User: How does this starting minibinder sit on its target, a probable molybdenum cofactor guanylyltransferase from Chloroflexota?

Target: MKRWRGCRGYFTILEISSIVLAGGKSSRFGHDKVFKTVGDQNLLDLVINCVAPLSRETILVTASKNTLVQSNKYPELKTVIDVYPGKGPLGGVYTGLLTSKSSFNLVVASDMPFLNTELLHHMIQVSAGFDLVVPRIGGLVEPLHAIYAKSCLEPMAHLLRRNELSIHRLFPMVSTRYMEADEIERFDPEHLSFFNVNTRADLSKAKEIARGMER

Starting design: MEPPERKVSAKEFYKQALALNRAQGRKQAREFRRLVKKLKKLKGPEERARVLRREARKLAKKLPGVNFIYEEIASFSDEQAILFAKTLVEEYN

Structure prediction before any mutation:
Amino acid sequence: MKRWRGCRGYFTILEISSIVLAGGKSSRFGHDKVFKTVGDQNLLDLVINCVAPLSRETILVTASKNTLVQSNKYPELKTVIDVYPGKGPLGGVYTGLLTSKSSFNLVVASDMPFLNTELLHHMIQVSAGFDLVVPRIGGLVEPLHAIYAKSCLEPMAHLLRRNELSIHRLFPMVSTRYMEADEIERFDPEHLSFFNVNTRADLSKAKEIARGMER
Amino acid sequence: MEPPERKVSAKEFYKQALALNRAQGRKQAREFRRLVKKLKKLKGPEERARVLRREARKLAKKLPGVNFIYEEIASFSDEQAILFAKTLVEEYN
Repeated sequence: MKRWRGCRGYFTILEISSIVLAGGKSSRFGHDKVFKTVGDQNLLDLVINCVAPLSRETILVTASKNTLVQSNKYPELKTVIDVYPGKGPLGGVYTGLLTSKSSFNLVVASDMPFLNTELLHHMIQVSAGFDLVVPRIGGLVEPLHAIYAKSCLEPMAHLLRRNELSIHRLFPMVSTRYMEADEIERFDPEHLSFFNVNTRADLSKAKEIARGMER
Repeated sequence: MEPPERKVSAKEFYKQALALNRAQGRKQAREFRRLVKKLKKLKGPEERARVLRREARKLAKKLPGVNFIYEEIASFSDEQAILFAKTLVEEYN
């Protein structure tokens, strides 16, 4: 066979995995906030529906057995328990990367109802040659809205063994591309991607924003 | 190191395109449906391919959240466009 003419498989998609983190900072709201409703979907649905189409698999990382059981309602979702409970986002991202079948991974928090698929796609597109792509706005980074390569695993394991739990410690240990505000604003001028639901007031504001989007 | 790409069938690519449009919103889902209906009214595969790429170029400029998928569709070769248009007509209900 001299050519791929007429053969299946001549379209391409990006081969990445999505890792959704549910846990850690959500304790103020309780472990069930991912099932609270914004518009006509719960928080988890909003995140999964945005990231799953971009990826070959979607992995939910949780420290909660209740969330694990409830996530069985999503048959294409792979749910795993954080292997470093109590070690913050670093443990969660590490667990997701261990589980992942892909070299590049989109990592998002479960409390971000307004993720932007064009921005996420762009972040994947510019990840070549880097271990980490992370937004930076006004000097503040978004490590739970970022691309992580599996090459981050060994540096993360080093930090975890030393109990050096600030995920920012990872950034100088690997090849990091910082995505600045002007690049982000080409896709998301209002920075809605980075809105988190941490409190009941945040949930109320998210519902208001969602109603405005329907108009 | 380059981002990994995976070769997929037209049906797998269709599932991605459908899921992306539905996830983005009612406007995106409606315009995807309108595109498929337009293709169903056409008789030949070459005409479907031309219309598919032309409409994709328009949609890439108009639909937030999904411009990248329509840019890719607009750049399809003749063979890709024929096969994808056929897949859209056969698989979308």

Reply: The binder's first strand pairs with a target strand, binder R6 and V8 making backbone hydrogen bonds to target I13 and F11. Binder F13, F76, L83 and F84 gather around target F11. The binder's first helix runs past target N49, P53 and T117, while binder G65, N67 and F68 meet target E118. All structures and binding effects here are computed, and none of these binders has been made or tested.

User: Take that as the template, replacing it whenever a candidate does better. Binder E5 touches target T12, and binder Q16 touches target I13 and hydrogen-bonds to the P53 backbone. Does E5T+Q16K make a better or a worse binder?

Reply: A better one is predicted, so it becomes the template. T5 lies against target I13 and L14. K16 rests on target I13 and P53 and hydrogen-bonds to the backbones of A52 and S55. Threonine suits strands and lysine has a long nonpolar stem, so either mutation could be helping.

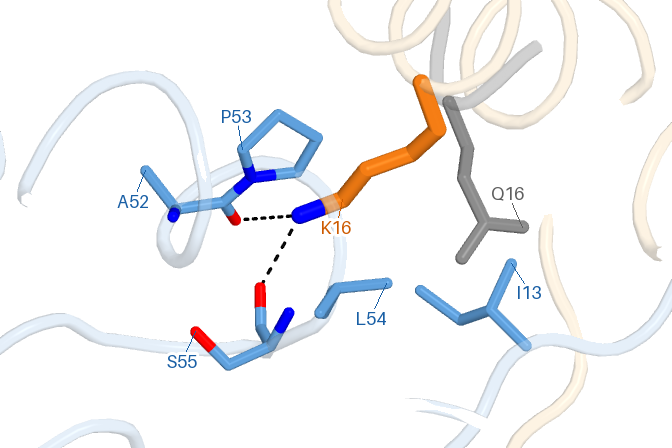
Q16K near target I13, A52, P53 and S55, with the old side chain gray, the new one orange and target residues blue. Dashes in these pictures mark polar contacts in a single prediction; the text follows the consensus of the predictions, so the two can differ.

User: Binder G65 hydrogen-bonds through its backbone to target T117 and E118. How does G65R alter recognition of the target?

Reply: Predicted recognition improves, and the mutation is carried forward. R65 keeps backbone bonds to both residues, lies along target N116 and hydrogen-bonds to the L115 backbone. A side chain here probably engages surface that glycine cannot reach.

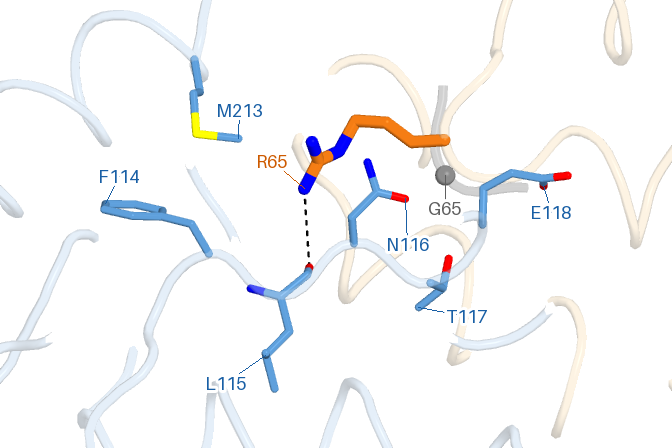
G65R beside target L115, N116, T117 and E118.

User: R65K+F76I changes that arginine along with binder F76, which contacts target F11. Does it favour binding or disfavour it?

Reply: It disfavours binding in the prediction, so the template stays. K65 keeps the backbone bonds but loses target L115 and N116. I76 still touches target F11, though binder L83 no longer does. Either loss could be responsible.

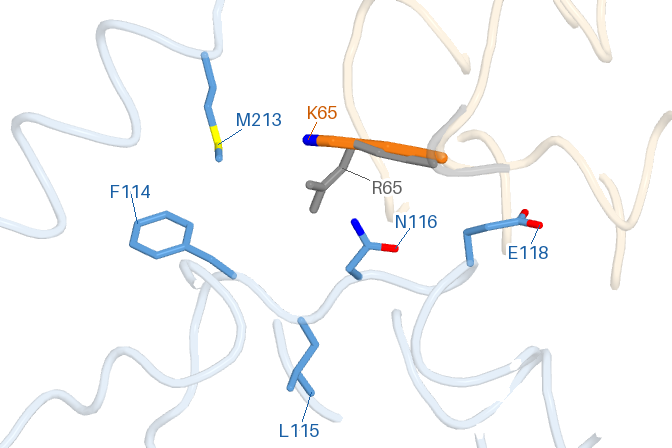
R65K beside target L115, N116 and E118.

User: Binder F68 sits among target L54, T117, E118 and H121. Does the F68H candidate retain, exceed or fall short of the template's binding?

Reply: It is predicted to fall short. H68 adds a hydrogen bond to target E118 but gives up L54 and T117. This partly nonpolar site seems to suit the larger, more hydrophobic ring, and the template keeps it.

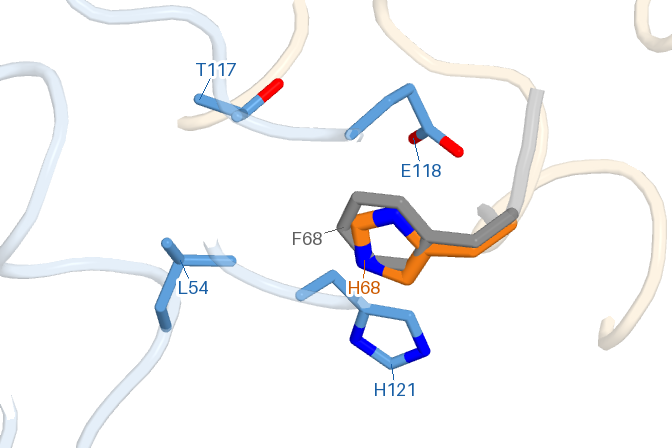
F68H among target L54, T117, E118 and H121.

User: Binder V8 contacts target F11, T12 and I13, and binder F13 leans on target F11. Is V8M+F13T a better or a worse binder?

Reply: A far worse one, by prediction. Both positions keep those partners, while binder M1 and P3 lose contacts with target A128, L14 and Q125. Threonine may cover target F11 poorly, or methionine may suit the strand less than valine, but this candidate cannot separate the two.

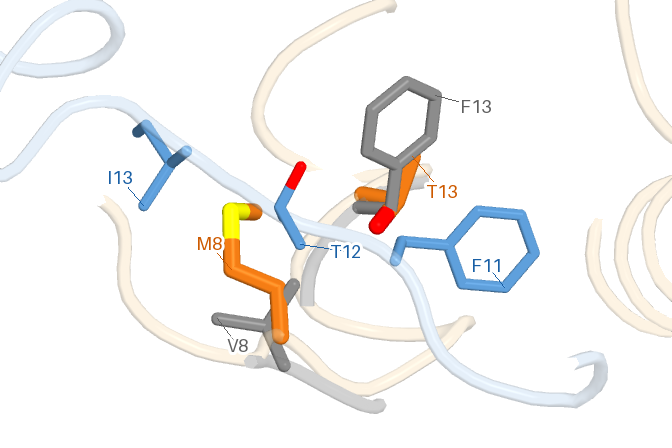
V8M+F13T beside target F11, T12 and I13.

User: Binder A23 touches target N49. What does A23T do to recognition?

Reply: Modelled recognition worsens. T23 gains a hydrogen bond to the target N49 backbone, but binder L20 loses target L54, and binder Q24 switches its hydrogen bond from target L115 to T117. The branched side chain may nudge the helix out of place.

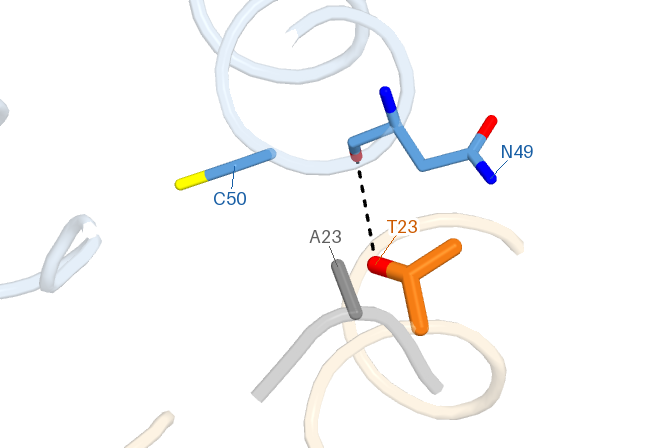
A23T beside target N49 and C50.

User: Binder A17, in the same helix, has no lasting contact with the target. Does A17I favour or disfavour binding?

Reply: Neither, the prediction suggests, and the template is unchanged. I17 does not engage the target either, which probably explains why the added bulk matters little.

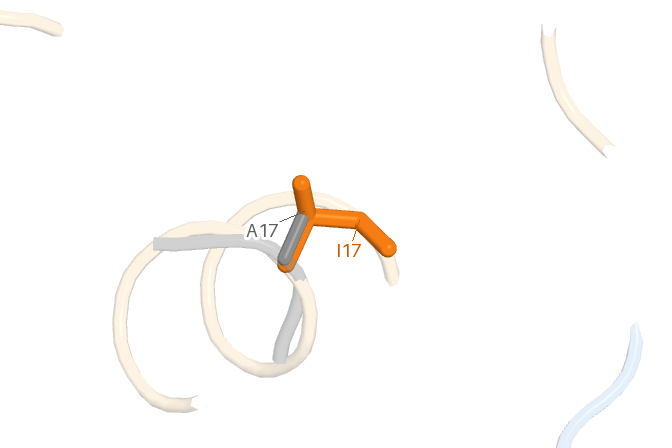
A17I, with no target residue close enough to draw.

User: In the template, binder K16 rests on target P53. Does K16I match the template's binding, exceed it or fall short?

Reply: It is expected to exceed it, making this the new template. I16 also rests on target P53, and elsewhere binder P3 and T5 gain contacts with target A128 and T12. Taking glutamine, lysine and isoleucine together, nonpolar contact with the proline ring seems more useful here than hydrogen bonding or charge.

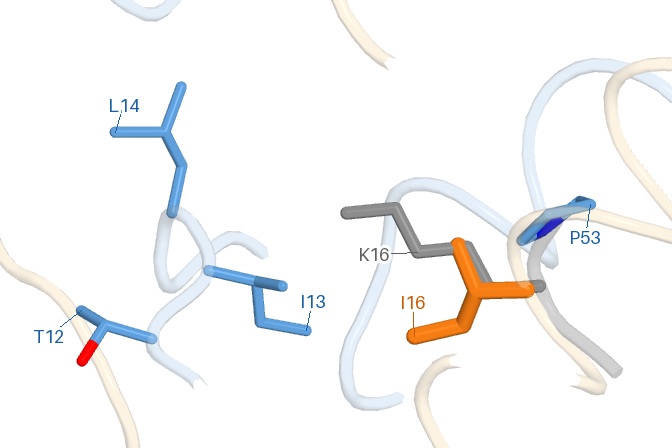
K16I near target I13 and P53.

User: Binder F13 now contacts target F11 and I13. Does F13V alone make the binder better or worse?

Reply: Much worse in the prediction, so F13 stays. V13 reaches target F11 but not I13. Valine is hydrophobic too, so the ring's size and shape probably matter, which also fits the candidate containing F13T.

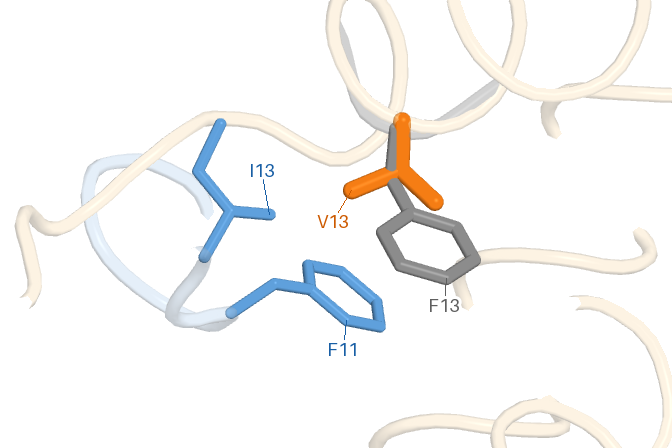
F13V beside target F11 and I13.

User: Binder N67 lies against target E118 and bonds to it through the backbone. How does N67R affect recognition?

Reply: Computed recognition is about the same, and the mutation is not kept. R67 retains the backbone bond but loses the packing. No salt bridge to target E118 appears, so the backbone may be what counts here.

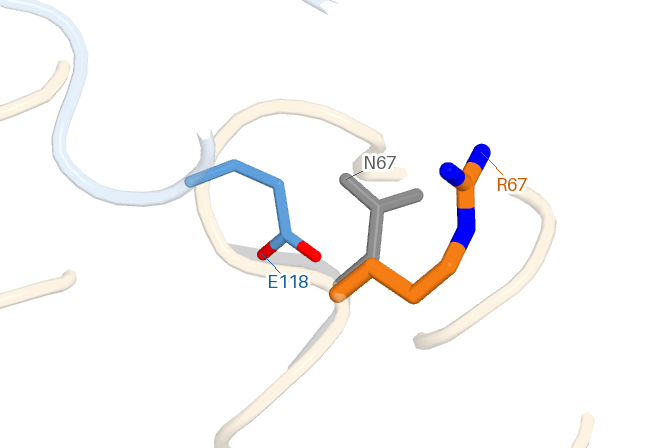
N67R beside target E118.

User: Binder T5 touches target T12, I13 and L14, while binder Q24 touches target T117 and hydrogen-bonds to the L115 backbone. Is T5E+Q24G favourable or unfavourable for binding?

Reply: It is predicted to be unfavourable. E5 keeps only target T12, and G24 has no stable contact. Reduced strand packing, the missing hydrogen bond and glycine's tendency to loosen helices could each contribute.

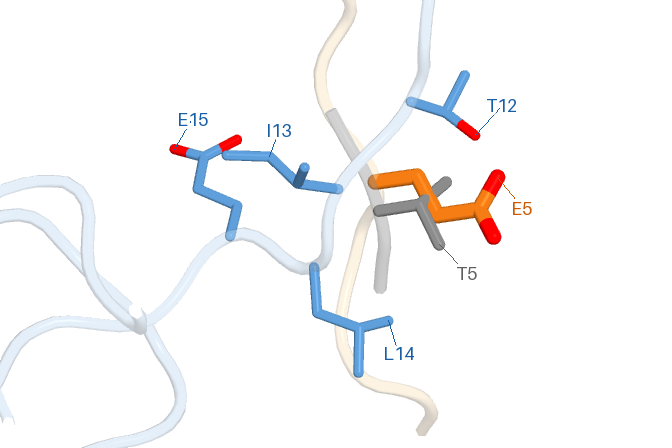
T5E along target T12, I13, L14 and E15.

User: Binder P4 contacts target F104 and shares a backbone bond with E15, and binder N67 sits on target E118. Does P4E+N67R retain the template's binding, surpass it or fall below it?

Reply: It roughly retains it in the prediction, leaving the template in place. Both backbone bonds survive, though R67 again loses its packing, and E4 leaves target F104 and sits near the similarly charged E15. The backbone bonds may be enough at these positions.

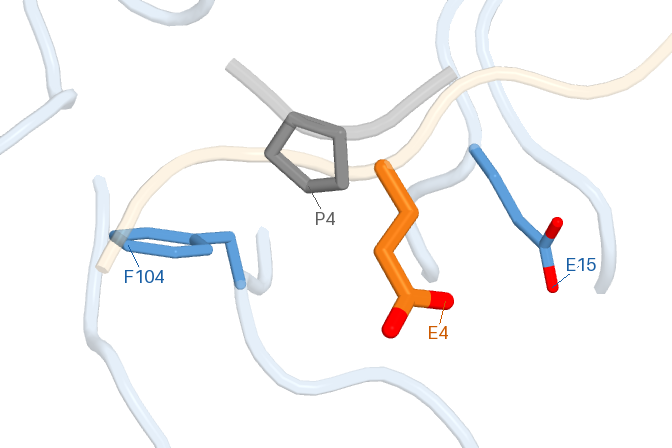
P4E near target E15 and F104.

User: Binder S9, in a loop, only grazes target F11. Does S9R give a better or a worse binder?

Reply: Neither; predicted binding stays comparable, so S9 remains. R9 reaches target Y10, but that contact may be too peripheral to add much.

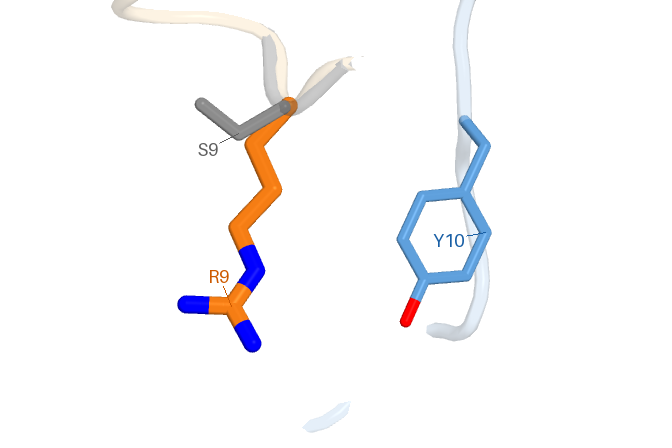
S9R beside target Y10.

User: Binder K7, on the strand, lies against target Y10. How does recognition respond to K7E?

Reply: It is essentially unchanged in the model, and the template keeps K7. E7 touches target Y10 too, suggesting that this contact depends little on charge.

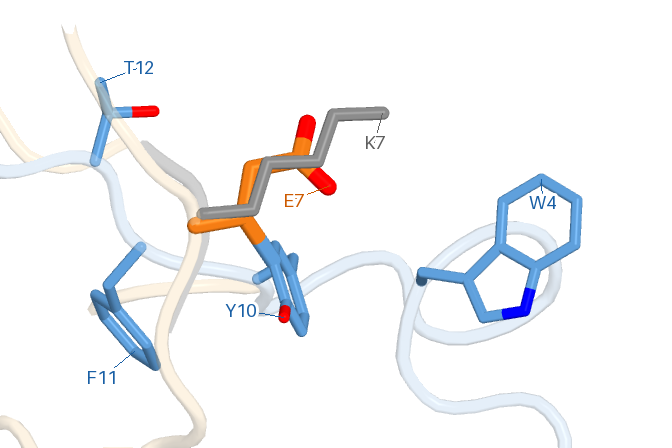
K7E near target W4, Y10, F11 and T12.

User: Binder L20 nestles among target P53, L54 and T117. Does L20Y favour binding or disfavour it?

Reply: It strongly disfavours predicted binding. Y20 keeps those partners and adds a hydrogen bond to target E118, but binder Q24 loses its bond to target L115, and binder M1 and P3 also lose contacts. Tyrosine is probably too bulky for this site and shifts the binder.

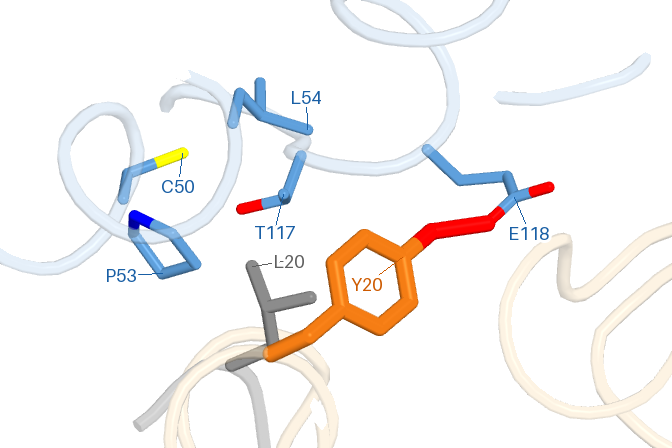
L20Y among target P53, L54, T117 and E118.

User: Which candidate comes out best overall?

Reply: The one carrying E5T+Q16I+G65R relative to the starting design. It is predicted to bind far better than the start, and its interface is modelled with confidence.

Final design: MEPPTRKVSAKEFYKIALALNRAQGRKQAREFRRLVKKLKKLKGPEERARVLRREARKLAKKLPRVNFIYEEIASFSDEQAILFAKTLVEEYN

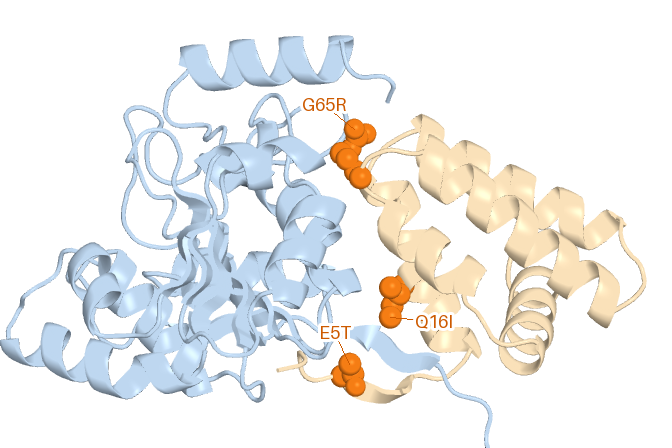
The final complex, with the target pale blue, the binder pale orange and side chains that differ from the start as orange spheres.

User: What does this target want from a binder?

Reply: The predictions favour a paired strand supported by closely fitted hydrophobic side chains. On the binder, that means a large ring at 13 against target F11 and I13, leucine at 20 against target P53, L54 and T117, and phenylalanine at 68 against target L54 and H121. They also favour isoleucine at 16 on target P53, arginine at 65 along target N116, and a small alanine at 23. Binder T5, V8, Q24 and F76 look worth keeping, though the evidence comes only from paired mutations.

Binder positions 4, 7, 9, 17 and 67 tolerate the mutations tried without benefiting. The predictions argue against shrinking 13, crowding 20 or 23, and making 68 more polar. At 20, 23 and 68, a new hydrogen bond comes with weaker predicted binding, so preserving the fit appears to matter more than adding a polar contact.